# Designing a nanobody against antibiotic biosynthesis monooxygenase

Target, antibiotic biosynthesis monooxygenase from Microbacteriaceae: MIVITGGVAVSPDEVAAISAAAADFAAECRKEAGNIDYRLSWDISEPNRIVLNEAWDDVPSYDLHTTQPHVAAWTTLIAAASLEAPAFTKYTATPYTP

Starting nanobody, numbered sequentially rather than by an antibody scheme: QVQLQESGGGLVQAGGSLRLTCALSERISDYWVLGWFRQPPGKEREFVASLTVKDGITHYTDSVKGRFTISRDNAENTLYLQMNSLKTEDTAVYYCAAVKGETPGWYDWEKYWGQGTQVTVSS

All structures and binding effects described here were predicted by computer, not measured.

## Design 1: P104G/Y107E

P104G/Y107E was predicted to be unfavorable for binding. In the binder's CDR3, Tyr107 had hydrogen-bonded to target Glu54 and rested against Tyr62, Thr66 and Phe88. Glu107 hydrogen-bonded to Tyr62 but brought a negative charge close to Glu54. Gly104 traded proline's contact with target Ala72 for a backbone hydrogen bond to Thr75.

Binder Asp108 gained a salt bridge to target Lys90, while framework Phe47 lost its hold on target Ser11 and Glu14. Those losses, or a more flexible loop, may have outweighed the gains. The starting nanobody remained the parent.

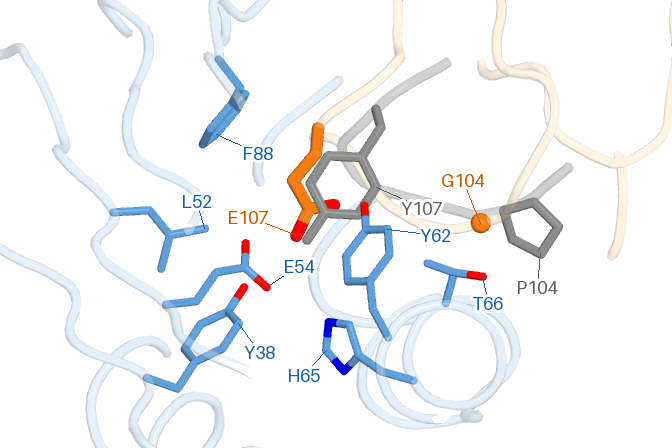
P104G/Y107E near target Glu54, Tyr62 and Phe88, with old side chains gray, new ones orange and target residues blue. Only one of the repeated predictions is pictured each time, with dashes for its possible hydrogen bonds; some don't hold up in repeat predictions, and the text doesn't count them.

## Design 2: V33I/P104G/Y107E

The V33I/P104G/Y107E variant seemed, in the prediction, to bind far less strongly than the parent. Val33 in CDR1 had lain against Thr76 and Ala80 on a target helix. Isoleucine added only a methyl group to Design 1, yet the complex could no longer be modelled reliably, leaving no contacts to explain the decline.

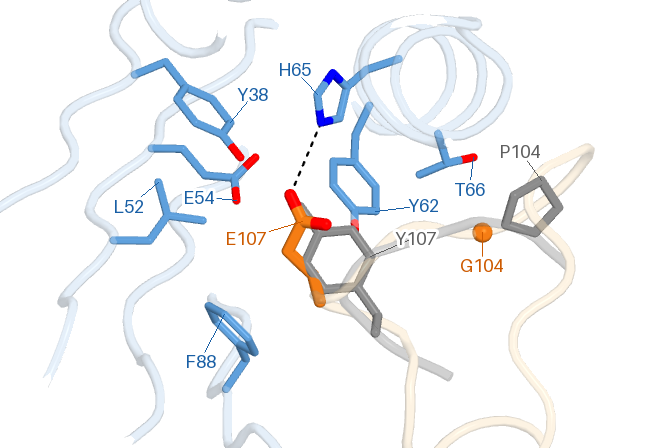
The P104G and Y107E sites with target Glu54, Tyr62 and Phe88.

## Design 3: H59L/G105I/Y107S

For H59L/G105I/Y107S, predicted binding deteriorated sharply, and no dependable binding arrangement emerged. Leucine could not reproduce the hydrogen bond from CDR2 His59 to target Glu14. In CDR3, isoleucine added bulk where Gly105 had grazed target Val71 and Thr75, and serine removed the ring at 107. Any of these could have contributed.

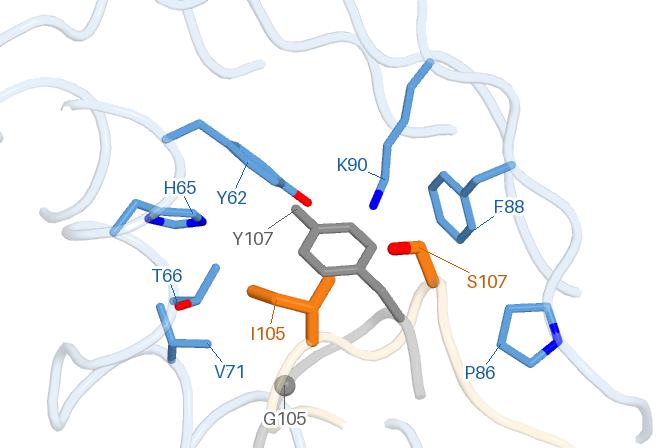
G105I and Y107S with target Tyr62, Thr66, Val71 and Phe88.

## Design 4: V33I/Y107E/W109Y

Predicted affinity following V33I/Y107E/W109Y turned out higher. Ile33 kept valine's contacts with target Thr76 and Ala80. In CDR3, Trp109 had spread across target Ala79, Ser82, Glu84, Ala85 and Pro86. The smaller Tyr109 retained Ala79 and Pro86 and hydrogen-bonded to Ser82.

Glu107 touched target Phe88 and again sat near the like charge of Glu54, and the salt bridge from binder Asp108 to target Lys90 reappeared. V33I and Y107E had both featured in weaker designs, so their effects probably depended on the rest of the loop. All three mutations were carried into the new parent.

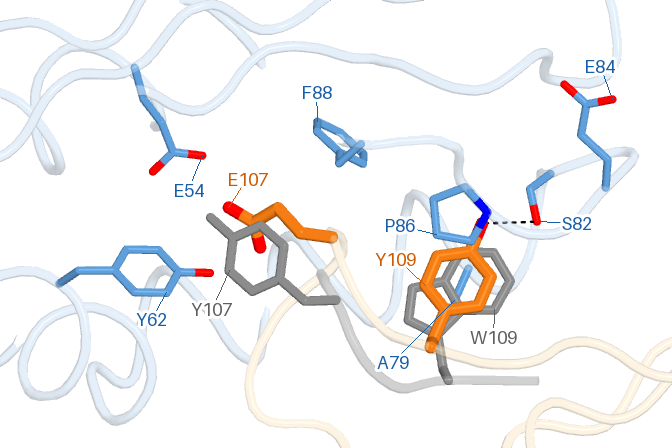
Y107E and W109Y with target Glu54, Ala79, Ser82, Pro86 and Phe88.

## Design 5: V99I/G105S/Y109R

At first look, V99I/G105S/Y109R seemed to hurt predicted binding badly, and the binder could not be placed with confidence. CDR3 residues Val99 and Tyr109 had both leaned on target Ala79. Arginine replaced a ring with a flexible, charged chain, plausibly a poor match for that nonpolar surface, although the added bulk at 99 and 105 could also have mattered.

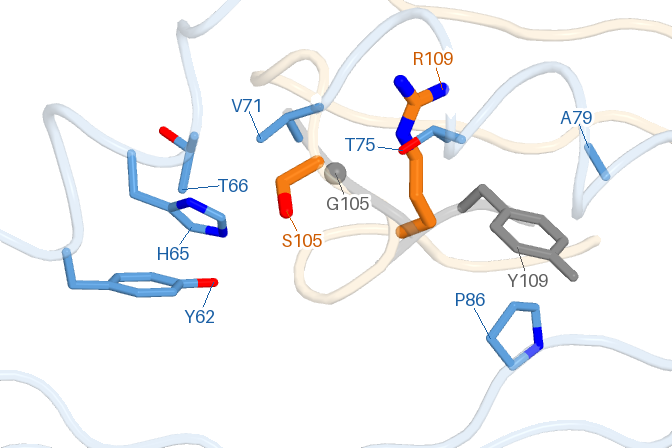
G105S and Y109R with target Val71, Thr75, Ala79 and Pro86.

## Design 6: W32N/G101I

W32N/G101I was computed to be favorable for binding. Position 32 in CDR1 made no lasting target contact as either tryptophan or asparagine. In CDR3, Gly101 had made none either, and Ile101 only brushed target Thr75.

The gains appeared elsewhere: binder Ile33 reached target Ala79, framework Arg45 met target Leu83, and binder Glu107 hydrogen-bonded to target Tyr62. This suggested an indirect effect on loop shape, though neither mutation could be credited alone. The variant became the parent.

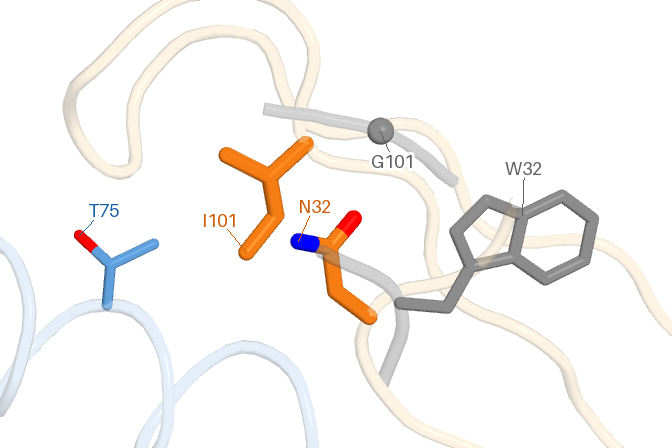
W32N and G101I, shown with target Thr75.

## Design 7: W106R/Y109K

The W106R/Y109K variant appeared to bind far more weakly than the parent, with no trustworthy complex predicted. Trp106 in CDR3 had filled a pocket lined by target Val8, Leu40, Ile50, Leu52, Trp74, Thr75, Ile78 and Phe88, and had hydrogen-bonded to Tyr38. Burying a charge in so hydrophobic a site would be costly, and lysine simultaneously removed the ring at 109.

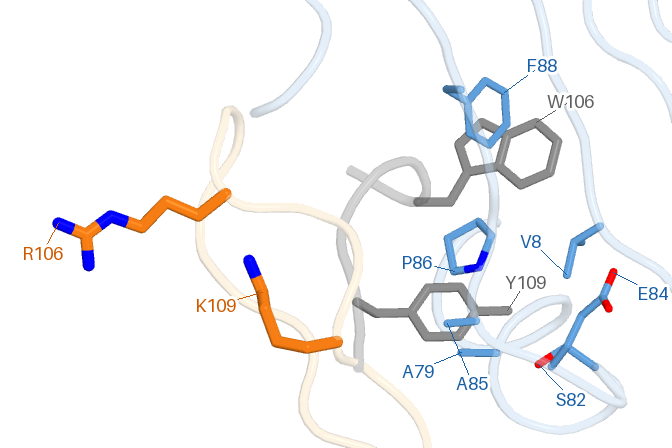
W106R/Y109K laid onto the parent's pose, with target Val8, Ala79, Pro86 and Phe88.

## Design 8: T52I/G105T/K111L

With T52I/G105T/K111L, modelled binding fell steeply. CDR2 position 52 stayed at the fringe of target Thr76, and Thr105 only skimmed target Val71 and Thr75. The clearest change was at Lys111 in CDR3, which had hydrogen-bonded to target Ser82 and to the backbone of Ala79, Ala80 and Ser82.

Lysine suits the end of a helix, where backbone carbonyls lack partners. Leu111 could not supply those bonds and lay against target Glu84 instead. This was a likely cause, though it was not tested alone.

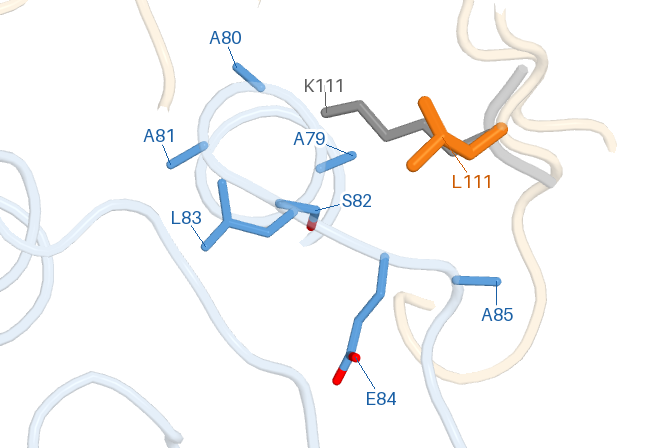
K111L with target Ala79, Ala80, Ser82 and Glu84.

## Design 9: P104L/G105Y

Computed affinity after P104L/G105Y came out lower. The parent's Pro104 had sat against target Thr66 and Thr67, whereas Leu104 made only glancing contacts. Tyr105 settled onto Thr66, but binder Asp108 lost its salt bridge to target Lys90. Rigid proline followed by flexible glycine may have shaped a turn that these larger residues could not match.

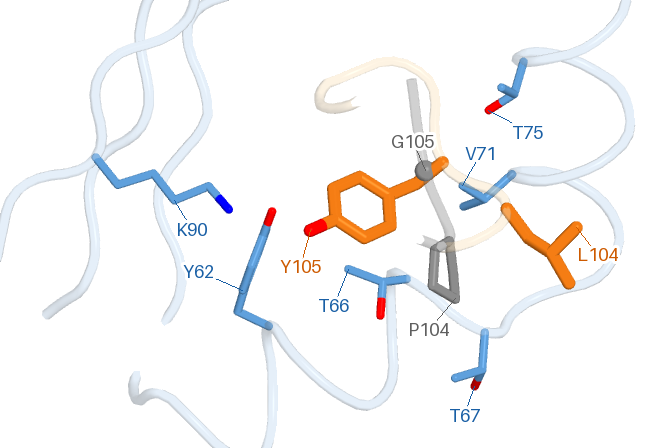
P104L and G105Y with target Thr66, Thr67, Val71 and Lys90.

## Design 10: P104L/D108T/Y109L

On a quick assessment, P104L/D108T/Y109L looked very harmful to predicted binding. Leu104 kept target Thr66 but not Thr67. Neutral Thr108 gave up the salt bridge to target Lys90 and found no steady partner. Leu109 still covered target Ala79 and Pro86 but had no hydroxyl for Ser82. Binder Lys111 also lost its bond to the target's Ala80 backbone, so the polar losses probably added up.

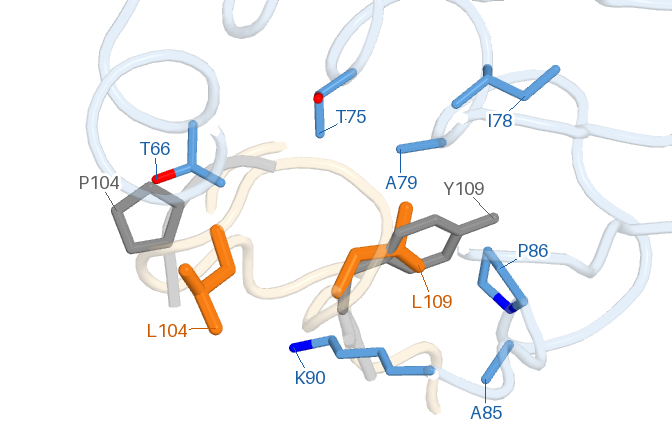
P104L and Y109L with target Thr66, Ala79 and Pro86.

## Design 11: I33F/W106Y

I33F/W106Y was predicted to be strongly unfavorable for binding. Phe33 kept target Ala80 but lost Thr76 and Ala79, suggesting that a ring fitted the helix less well than an aliphatic chain. Tyr106 retained the backbone hydrogen bond to target Thr75 but lay against Val71, outside the hydrophobic pocket. Leaving that pocket unfilled was probably costly, and binder Asp108 also lost its salt bridge.

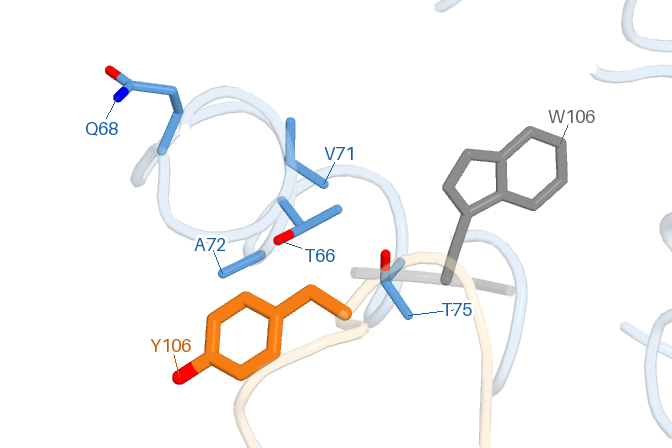
W106Y with target Val71, Ala72 and Thr75, the parent laid onto the variant's pose.

## Design 12: P104R/Y109P

The P104R/Y109P variant seemed to bind much less strongly than the parent in the model. Arg104 formed a salt bridge with target Asp63, but Pro109 retained only target Pro86. The binder shifted, moving Ile33 from target Thr76, Ala79 and Ala80 to Ser82 and Glu84. The new charge pair apparently could not make up for the lost grip on the helix.

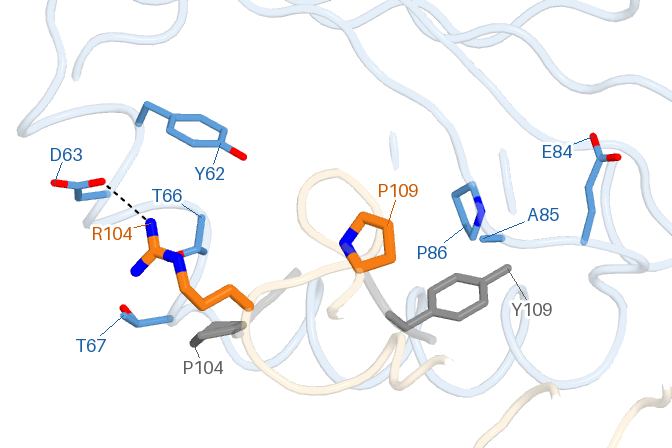
P104R and Y109P with target Asp63, Thr66 and Pro86.

## Design 13: I33L/P104I/D108L

For I33L/P104I/D108L, binding was predicted to deteriorate. Leu33 preserved isoleucine's contacts with the target helix, which pointed toward the CDR3 mutations. Ile104 had no steady contact where proline had met target Thr66 and Thr67, and Leu108 exchanged the salt bridge with target Lys90 for nonpolar contact with Phe88. Binder Lys111 also lost a hydrogen bond to target Ser82.

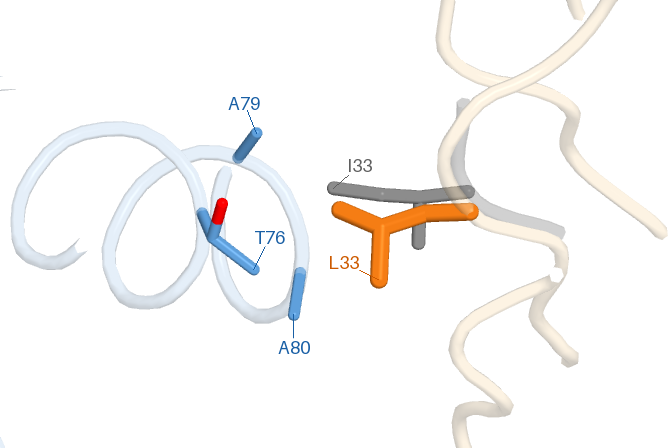
I33L with target Thr76, Ala79 and Ala80.

## Design 14: W106Y/D108E/Y109W

Predicted affinity following W106Y/D108E/Y109W turned out about unchanged. Tyr106 again stayed outside the pocket, lying against target Thr67, Val71 and Ala72, with backbone hydrogen bonds to Thr66 and Thr75. This time Trp109 reached target Val8 and Ile78, part of the surface Trp106 had covered, while hydrogen-bonding to Ser82 and the Glu84 backbone.

Glu108 preserved the salt bridge with target Lys90 and added contact with Pro86 and Phe88. Together these changes may have compensated for the loss of Trp106. The parent was kept.

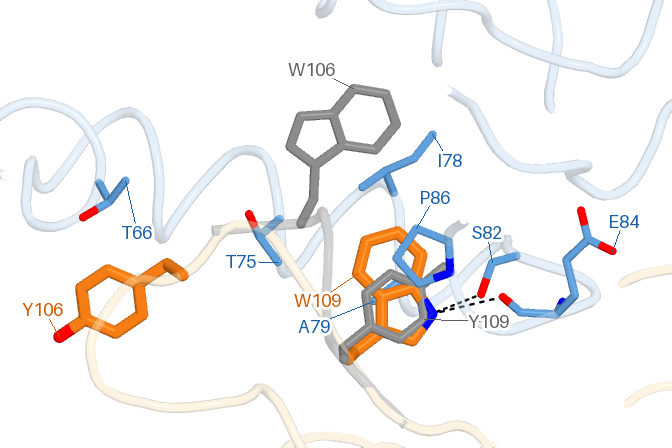
W106Y and Y109W with target Thr66, Ile78, Ser82 and Pro86, the parent laid onto the variant's pose.

## Design 15: S50K/Y109W

In brief, S50K/Y109W appeared to hurt predicted binding greatly. Ser50 in CDR2 had just grazed target Ala80, and the longer Lys50 pressed against it. Trp109 again reached target Val8 and Ile78, but without the hydrogen bond to Ser82. Binder Ile33, Phe37 and Arg45 lost target Ala79, Ala81 and Leu83, respectively. Since Trp109 had been tolerated in other settings, crowding by Lys50 was a plausible but unproven cause.

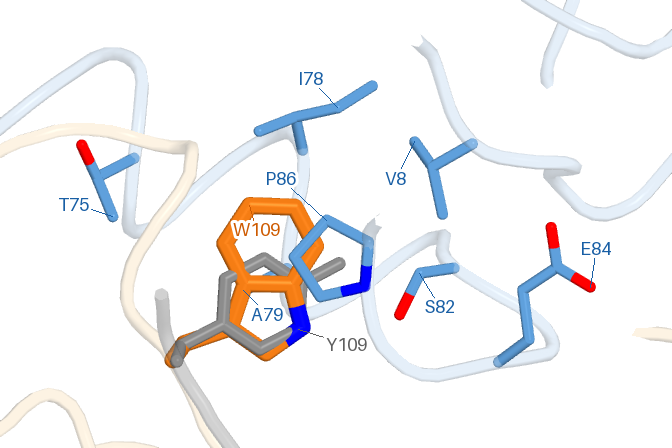
Y109W with target Val8, Ile78, Ala79 and Pro86.

## Design 16: W106L/E107Y

W106L/E107Y was computed to be unfavorable for binding. Leu106 sat outside the pocket, against target Tyr62, Thr66 and Lys90. Tyr107 took over part of tryptophan's role, hydrogen-bonding to target Tyr38 and touching Leu52 and Phe88. The replacement was apparently incomplete, and the salt bridge from binder Asp108 to Lys90 disappeared. Removing the like charge beside target Glu54 did not rescue the variant.

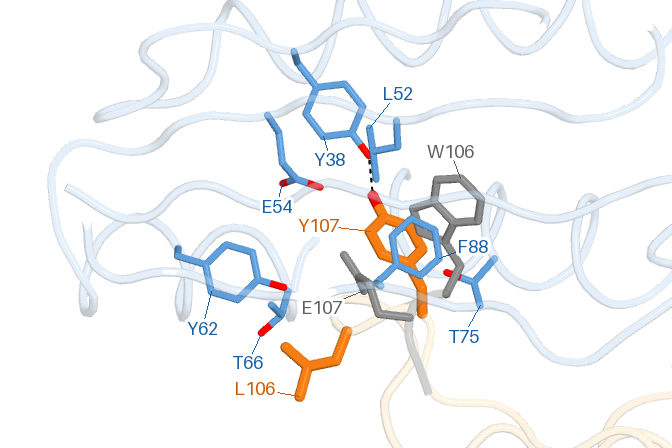
W106L and E107Y with target Tyr38, Leu52, Tyr62 and Phe88, the parent laid onto the variant's pose.

## The resulting nanobody

Design 6, carrying W32N/V33I/G101I/Y107E/W109Y, was the best overall. It had a confidently modelled interface and was predicted to bind far better than the starting nanobody.

Final sequence: QVQLQESGGGLVQAGGSLRLTCALSERISDYNILGWFRQPPGKEREFVASLTVKDGITHYTDSVKGRFTISRDNAENTLYLQMNSLKTEDTAVYYCAAVKIETPGWEDYEKYWGQGTQVTVSS

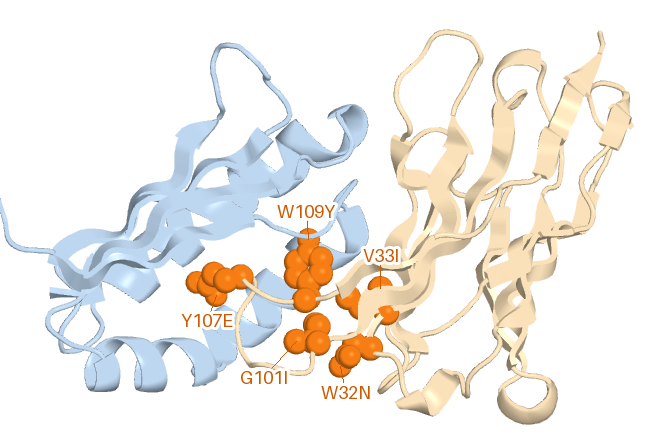
The whole final complex, with the target pale blue, the binder pale orange and side chains that differ from the start as orange spheres.

## What this target wants from a binder

The predictions favored a large aromatic side chain in the target's hydrophobic pocket, best supplied by binder Trp106 with its hydrogen bond to Tyr38. Replacing it broke even only alongside Glu108 and Trp109. Around this anchor, they favored Pro104 and Gly105 in the turn, an acidic residue at 108 for target Lys90, and a hydrogen-bonding aromatic at 109 for target Ala79, Ser82 and Pro86. Glu107 was accommodated despite nearby target Glu54, but was never shown to help alone.

Along the target's Thr76 to Leu83 stretch, the best design used an aliphatic residue at 33, Val99 against Ala79, and Lys111 to cap the helix. Framework Phe37, Arg45, Phe47 and Trp113 extended the interface. Because mutations always came in groups, the warnings are inferences: the predictions argued against positive charges at 106 or 109, bulk at 33, 50 or 105, and trading the polar bonds of 108, 109 and 111 for nonpolar contact.